Side-chain changes in a nanobody directed at a Veronia Nudix hydrolase domain

The target was a Nudix hydrolase domain-containing protein from Veronia, with the sequence: MQRFCLSPCKDYDPQMLDRAETATRLRGIKTPTSAAVIVPFVERQGELFILFTRRASHLKHHPNQISFPGGKVDPEDVDTFATALREMEEEIGVMTGRDSIFGTLPILPTVSGYHVTPVLAFVDSDYQPTINHQEVDCLFEVPLRQILDQRSWGSHQIQFKGKTYNLDAVHYQGHLIWGVTAQILRIFIHQMGFK

The starting binder was a nanobody of 122 residues: QVQLQESGGGLVQAGGSLRLSCAASGTTGIIGWMGWYRQAPGKERELVAGINRGGNTTYADSVKGRFTISRDNAKNTVYLQMNSLKPEDTAVYYCAVIVIVVGPGITAYLYWGQGTQVTVSS

Here is the predicted structure of the unmutated complex.
Amino acid sequence: MQRFCLSPCKDYDPQMLDRAETATRLRGIKTPTSAAVIVPFVERQGELFILFTRRASHLKHHPNQISFPGGKVDPEDVDTFATALREMEEEIGVMTGRDSIFGTLPILPTVSGYHVTPVLAFVDSDYQPTINHQEVDCLFEVPLRQILDQRSWGSHQIQFKGKTYNLDAVHYQGHLIWGVTAQILRIFIHQMGFK
Amino acid sequence: QVQLQESGGGLVQAGGSLRLSCAASGTTGIIGWMGWYRQAPGKERELVAGINRGGNTTYADSVKGRFTISRDNAKNTVYLQMNSLKPEDTAVYYCAVIVIVVGPGITAYLYWGQGTQVTVSS
Repeated sequence: MQRFCLSPCKDYDPQMLDRAETATRLRGIKTPTSAAVIVPFVERQGELFILFTRRASHLKHHPNQISFPGGKVDPEDVDTFATALREMEEEIGVMTGRDSIFGTLPILPTVSGYHVTPVLAFVDSDYQPTINHQEVDCLFEVPLRQILDQRSWGSHQIQFKGKTYNLDAVHYQGHLIWGVTAQILRIFIHQMGFK
Repeated sequence: QVQLQESGGGLVQAGGSLRLSCAASGTTGIIGWMGWYRQAPGKERELVAGINRGGNTTYADSVKGRFTISRDNAKNTVYLQMNSLKPEDTAVYYCAVIVIVVGPGITAYLYWGQGTQVTVSS
């Protein structure tokens, strides 16, 4: 499989990159942990939708945050594709094969010290989820047309280590998608040639 | 509407080569991703190769090193150069595209071609 980028892409928001770099340095992390997320695309009547999860409400950290299925690379994973597919099955019970993958996006650093590879994949329109409620509260689909609409985008202000960050965010039906998840959407749009 | 026309399929002996083409017409939208899928008799359709507008490519493991995907953005055409063909490459090959259409709103659509038969004899 062709690798996208060994280092975070410059096209990601510099504020997000700075926040992640700062967190990594303060924690003394020298070798970031590899991780993957899957960006699952579902076709509905010819139109594309993206599947998201909401983190379980009882979790100690980041409850109710919107994210893609994913996690750390396990020793048994042969690559980040395997990680992405395994994590989606574990979190929401959705199974798809490596042949459903159609691309990757540049690696992103996170404040938790991970280097995340986003994996783009198609999922059958009749998928049958089984939600692992220890990790995920629910899942929902967002039409790609909403993500492409500039009116859906705004800014989400956060404070981190005495510094104010204004990060890209998407609003959808009361959900707020921001941080790493929103940046993945931004880069996807850019690489499709839009903007 | 968007129309996809595949060409270049046919019968070839094992070890041979074919070049598939797929021309997209009927849109002024951005063709952000183009790809080739295949479906052998009694099997599910599978991705062979994909390419985005920026030129980044993805290949199925079974075809890496033998197949090359490319695109000509001026012609809205995607190509699949298939070398060192094997009988197991026998399938109907389908073109697929993701088109971003700008109108009152902005919408992304997935379109499929009609397919072209590739038969590799042993």

The site on the target combined hydrophobic strand residues (Leu48, Phe102 and Phe122) with helical residues (Leu144, Leu148 and Met192) and the loop residue Phe194. Its polar residues included Arg98, Asp99, Arg145 and Gln191. The nanobody met this surface with its framework and all three binding loops, CDR1 to CDR3. Numbering is sequential along each chain and follows no antibody scheme. All structures and binding outcomes were computational estimates, and none was measured.

The first round made the change Ile100Val in CDR3, where the isoleucine lay against target Leu148 and Phe194. The resulting binder was predicted to fall far short of the starting design, which was retained. No reliable pose emerged, so the contacts could not explain why removing a methyl group cost so much in this sequence.

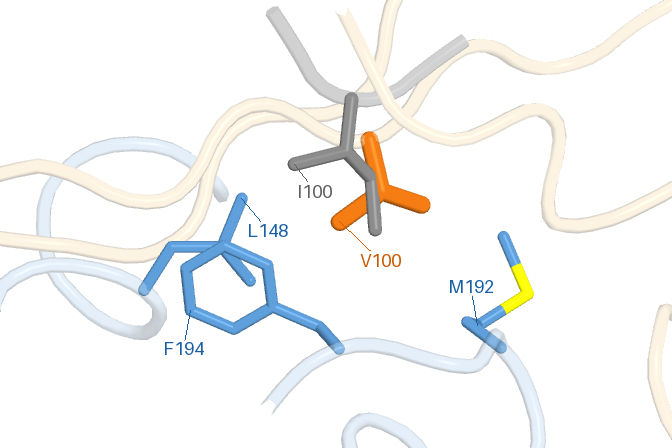
Ile100Val laid onto the earlier pose near target Leu148, Met192 and Phe194, with the old side chain gray, the new one orange and target residues blue. Throughout, dashed lines are the polar contacts of just the one model drawn; only those that persist from model to model count as bonds in the text.

Ala108Arg altered a CDR3 alanine that shared a backbone hydrogen bond with target Leu48 and touched Leu144. In the prediction, it made the binder hold much less tightly, and it was dropped. The variant could not be placed with confidence, but a long, charged side chain probably suited these hydrophobic surroundings poorly.

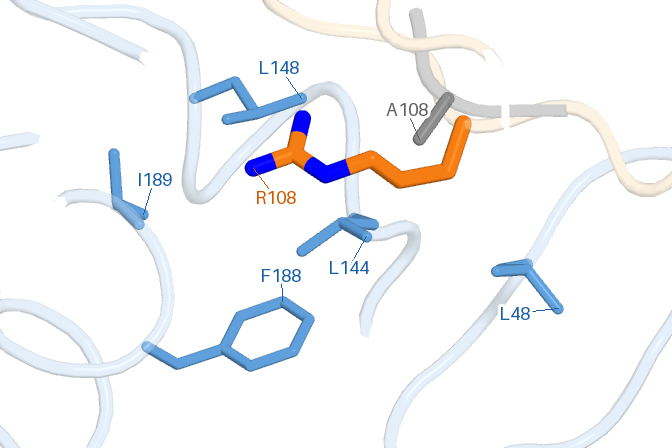
Ala108Arg laid onto the earlier pose, among target Leu48, Leu144, Leu148, Phe188 and Ile189.

The next round paired Asn52Leu with Ile100Val. Binder Asn52, in CDR2, had hydrogen-bonded to target Gln191, while binder Ile100 had touched target Leu148 and Phe194. Predicted affinity increased, and this became the best design so far. The new leucine rested against target Gln191, the valine kept contact with target Phe194, and binder Arg53 and Gly54 gained hydrogen bonds between their backbone and that of Gln191. Since the valine alone had fared badly, the leucine appeared to make the difference, perhaps by letting CDR2 settle against the end of the target helix.

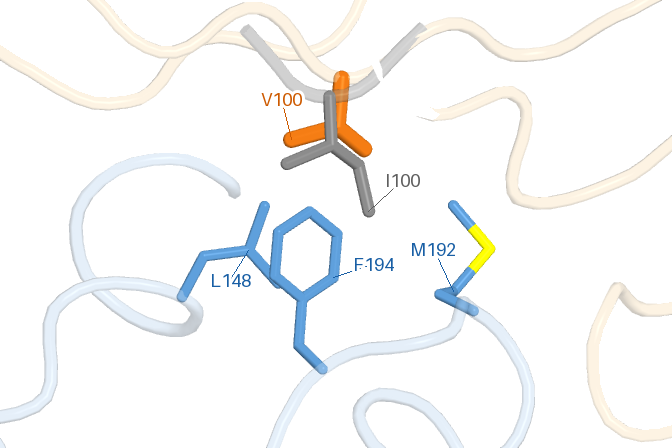
Ile100Val beside target Leu148, Met192 and Phe194.

Trp33Phe replaced a CDR1 tryptophan that now lay against target Phe102 and hydrogen-bonded to its backbone. This binder was predicted to outperform the best design so far and took its place. The phenylalanine kept the packing without the hydrogen bond, while binder Tyr37, Leu47 and Asn56 gained contacts with target Asp99, Phe81 and Gln191, respectively. The smaller ring may have allowed the surrounding surface to fit more closely.

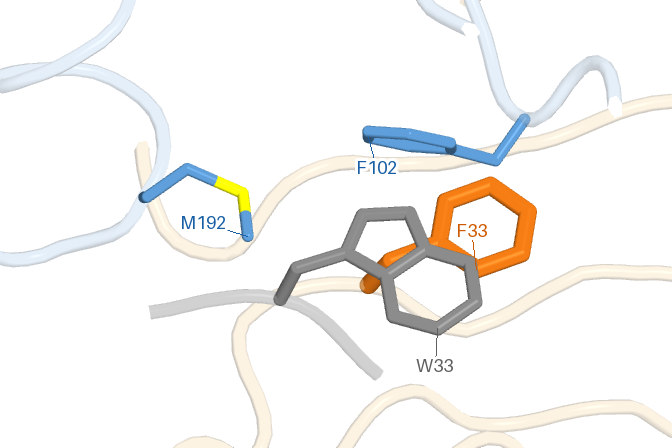
Trp33Phe beside target Phe102 and Met192.

Pro104Ala changed a CDR3 proline whose backbone hydrogen-bonded to target Arg145. Put simply, the modelled binder stuck less tightly, and the proline stayed. Alanine made no lasting contact with the target, suggesting that the rigid proline had held the backbone in position for that bond.

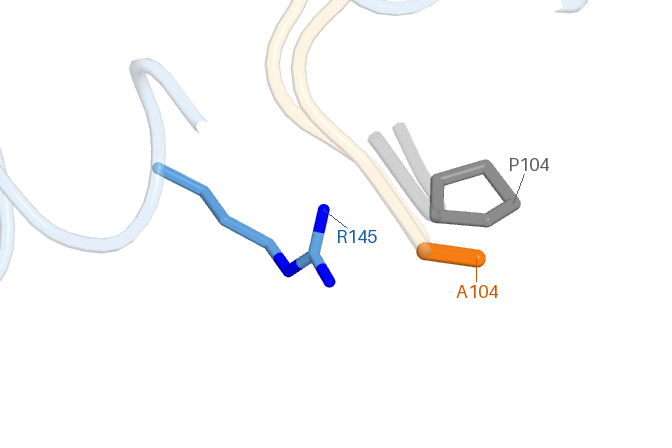
Pro104Ala near target Arg145.

Gly54Val added a side chain in CDR2, where glycine shared a backbone hydrogen bond with target Gln191. Computed affinity decreased, and the change was set aside. Valine kept the bond and added packing against the same residue, but binder Ile106 lost its backbone bond to target Leu48 and its contact with Leu144. Accommodating a side chain branched so near the backbone may have disturbed the fit elsewhere.

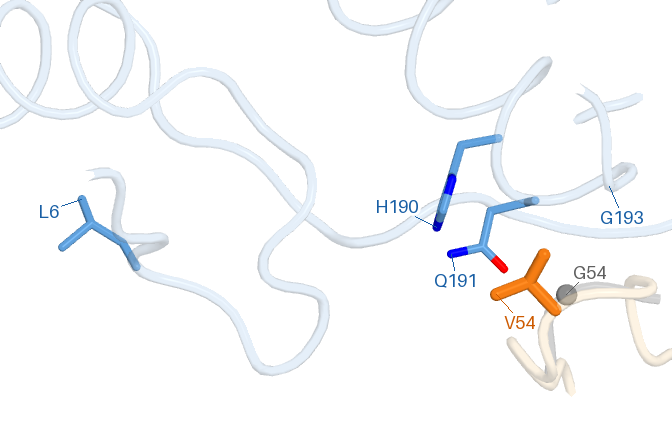
Gly54Val with target Leu6, His190, Gln191 and Gly193.

Phe33Ala and Ala108Asp were then tried together. The binder's phenylalanine had touched target Phe102, and its alanine had touched target Leu48 and Phe122. The variant was predicted to bind far less well than the best design so far and was discarded. Its pose was uncertain. Losing an aromatic contact and placing a charge against hydrophobic residues were both plausible causes, which this round could not separate.

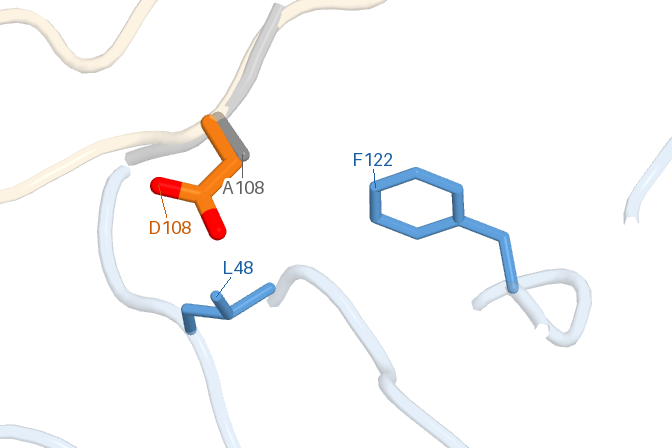
Ala108Asp laid onto the earlier pose, beside target Leu48 and Phe122.

Leu52Ile exchanged the CDR2 leucine resting on target Gln191 for its isomer. The binder's predicted hold became much weaker, so leucine was kept. Isoleucine touched target Gln191 and Met192, but the nanobody shifted, and its Tyr37 lost a contact with target Asp99 and a hydrogen bond to the backbone of Ile101. Shape seemed to matter here, since isoleucine is just as large but branches closer to the backbone.

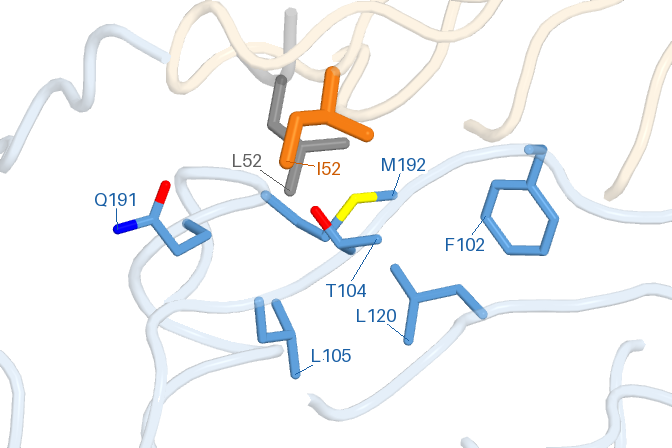
Leu52Ile among target Phe102, Thr104, Leu105, Leu120, Gln191 and Met192.

Phe33Asp put an acid in place of the CDR1 ring that met target Phe102. Predicted affinity fell sharply, and the change was rejected. No dependable pose was found. A short carboxylate probably could not replace the aromatic packing that both tryptophan and phenylalanine had supplied, and it would be costly to bury.

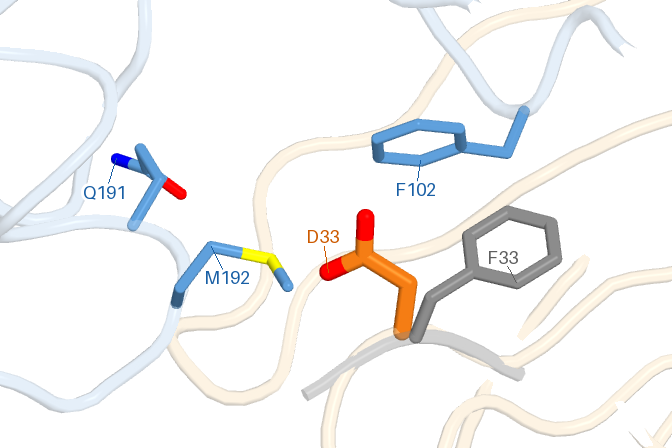
Phe33Asp laid onto the earlier pose, near target Phe102, Gln191 and Met192.

Ile106Leu altered a CDR3 residue that shared a backbone hydrogen bond with target Leu48 and lay against Leu144, Arg145 and Leu148. This binder was predicted to underperform the best design so far and was not kept. Leucine touched only target Leu148 and Phe194, the backbone bond disappeared, and the nanobody moved on the site. Isoleucine's branching may have favored the extended backbone needed to pair with the target strand.

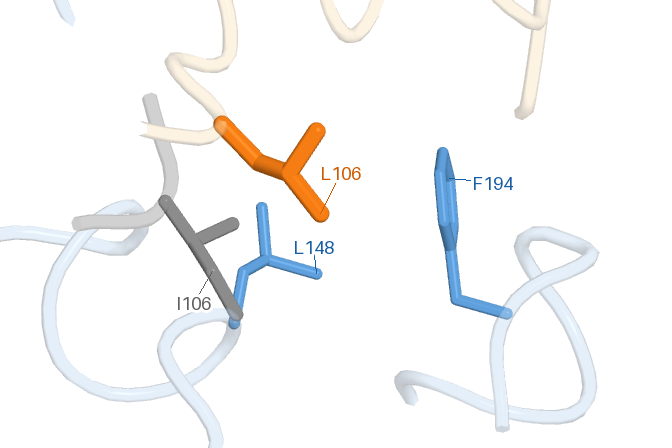
Ile106Leu near target Leu148 and Phe194, with the old binder laid onto the new pose.

Gly105Asp changed the neighboring CDR3 glycine, whose backbone hydrogen-bonded to target Arg145. It made the modelled binder stick less tightly, and glycine was retained. Although an acid might have paired with that arginine, the aspartate found no stable partner and the pose shifted. The loop may have needed a conformation that glycine adopts more easily.

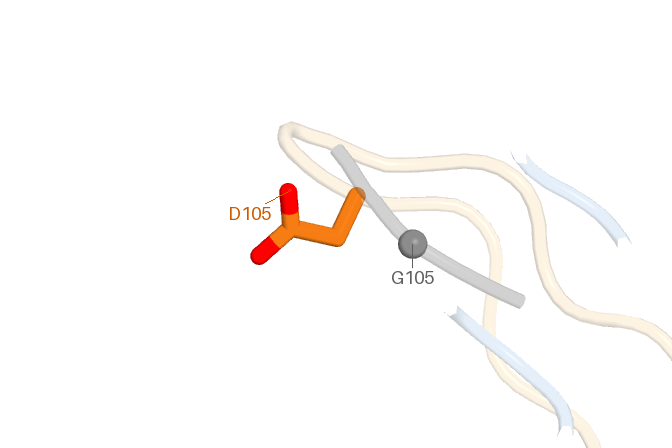
Gly105Asp with the old binder laid onto the new pose and no target residue close enough to be drawn.

Leu110Arg replaced a CDR3 leucine that by this stage had no persistent contact with the target. Predicted affinity rose greatly, and the variant became the best design so far. Arginine lay against target Phe122, binder Arg45 formed a salt bridge with target Asp99, and binder Ile30 regained contact with target Phe194. The long side chain probably supplied packing while bringing positive charge toward an acidic part of the site, although it formed no salt bridge itself.

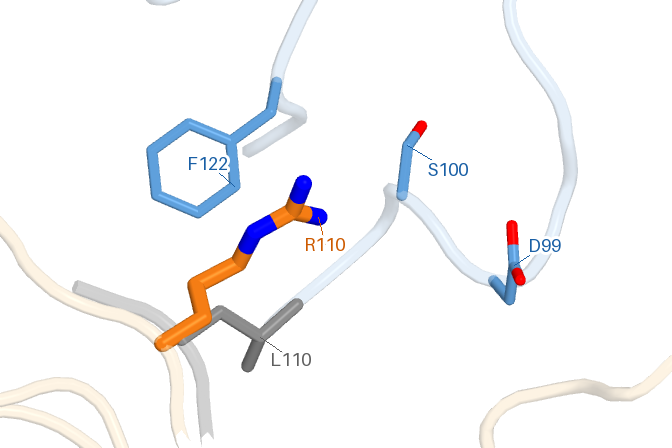
Leu110Arg with target Asp99, Ser100 and Phe122.

Ile98Leu and Thr107Lys came together in CDR3, where the isoleucine touched target Phe102 and Phe122 and the threonine touched target Gly46. The binder carrying both was predicted roughly to match the best design so far, and neither change was carried forward. Each new residue kept its predecessor's partners, which suggested some tolerance, although opposing effects could not be excluded.

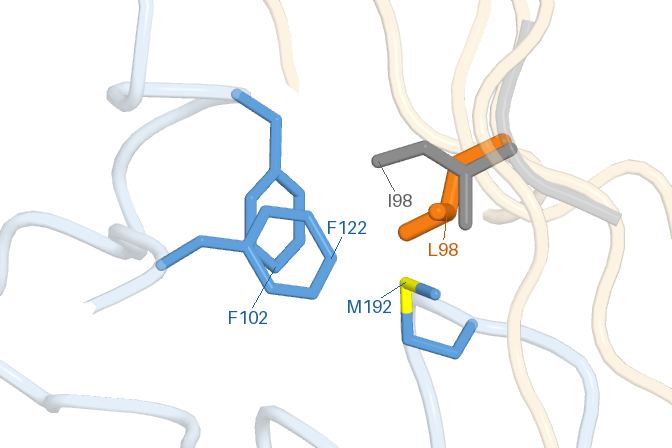
Ile98Leu beside target Phe102, Phe122 and Met192.

Val102Tyr enlarged a CDR3 residue in contact with target Phe194. The binder was expected to stick about as tightly as before, and valine stayed. Tyrosine met the same phenylalanine, while binder Ile30 lost touch with it. The larger ring found no further partner and apparently offered no net gain.

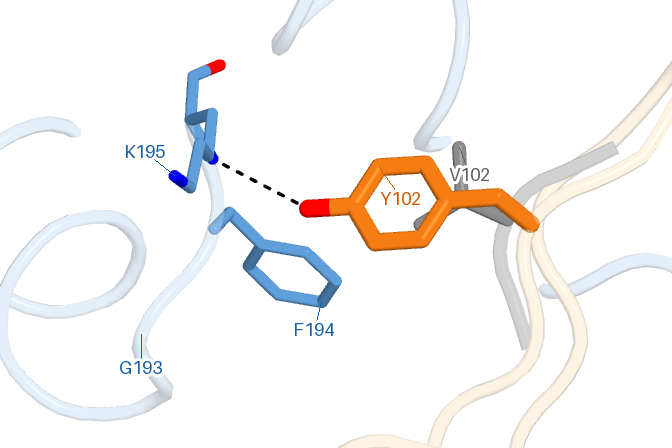
Val102Tyr near target Gly193, Phe194 and Lys195.

Gly54Phe returned to the CDR2 glycine bonded to the backbone of target Gln191. Computed affinity held about level, and the change was not adopted. Phenylalanine preserved the bond and spread over target His190, Gln191 and Gly193, but binder Ile30 and Asn56 lost their contacts with target Phe194 and Pro106, respectively. These effects may have cancelled. The result also suggested that valine's earlier cost here came from its shape more than its bulk.

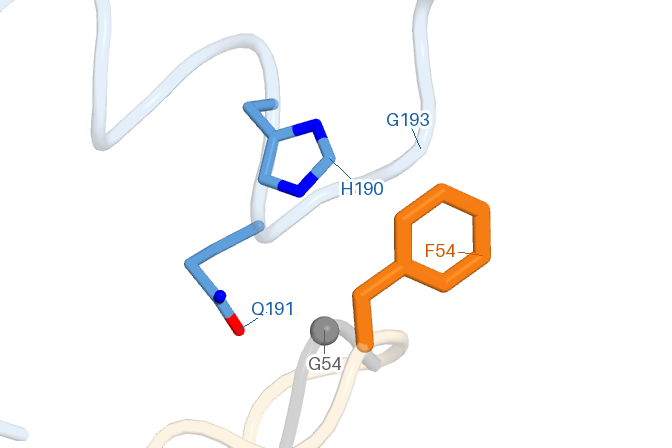
Gly54Phe beside target His190, Gln191 and Gly193.

Leu52Val and Asn56Val were combined in CDR2. The leucine had rested on target Gln191. The asparagine had hydrogen-bonded to the backbone of target Thr104, touched Pro106 and Gln191, and bonded to Gln191 through its own backbone. The variant was predicted to bind less well than the best design so far and was set aside. Binder Val52 touched target Gln191 and Met192, while binder Val56 kept the asparagine's contacts except the bond to Thr104. That loss, or branching near the backbone at position 52 as with isoleucine, could have been responsible.

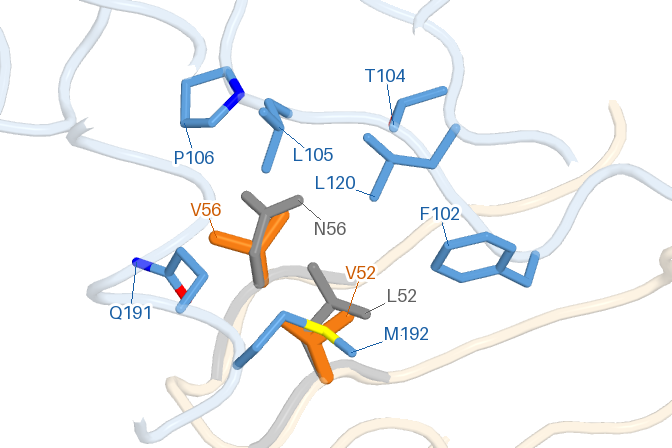
Leu52Val and Asn56Val among target Phe102, Thr104, Pro106, Gln191 and Met192.

The best design overall carried Trp33Phe, Asn52Leu, Ile100Val and Leu110Arg. Its interface was modelled with confidence, and it was predicted to bind far better than the starting nanobody.

Its sequence was: QVQLQESGGGLVQAGGSLRLSCAASGTTGIIGFMGWYRQAPGKERELVAGILRGGNTTYADSVKGRFTISRDNAKNTVYLQMNSLKPEDTAVYYCAVIVVVVGPGITAYRYWGQGTQVTVSS

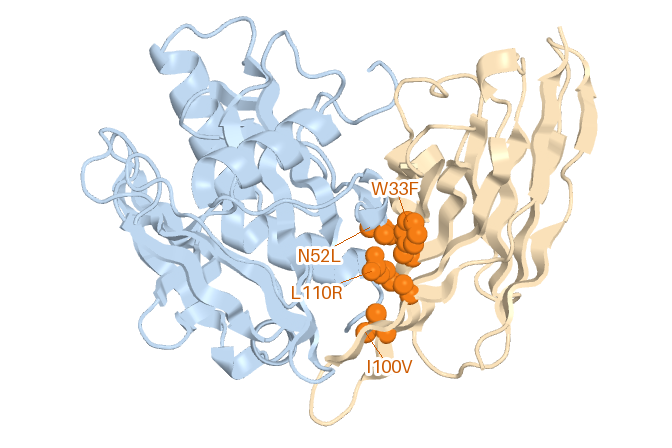
The whole final complex, with the target pale blue, the binder pale orange and the side chains that differ from the start as orange spheres.

Taken together, the predictions favored a binder that covered the target's hydrophobic surface and secured its loops with backbone hydrogen bonds. Against target Phe102, they favored an aromatic residue at binder position 33, with phenylalanine ahead of tryptophan. Beside target Gln191, they favored leucine at binder position 52, in a pose where the backbone of binder residues 53 to 56 bonded to that glutamine and binder Asn56 and Thr58 bonded to target Thr104. In CDR3, they favored keeping Pro104 and Gly105, with Ile106 and a small Ala108 against target Leu48. Arginine was strongly preferred to leucine at binder position 110, next to target Phe122, while framework Arg45 and Glu46 formed salt bridges with target Asp99 and Arg98.

The predictions disfavored charged replacements at binder positions 33, 105 and 108, and side chains branched near the backbone at positions 52 and 54. Larger rings at binder positions 54 and 102 brought no clear benefit, and valine at position 100 was tolerated only once Leu52 accompanied it. Even exchanging leucine and isoleucine lowered predicted binding at positions 52 and 106, so hydrophobic character was not enough there without a matching shape.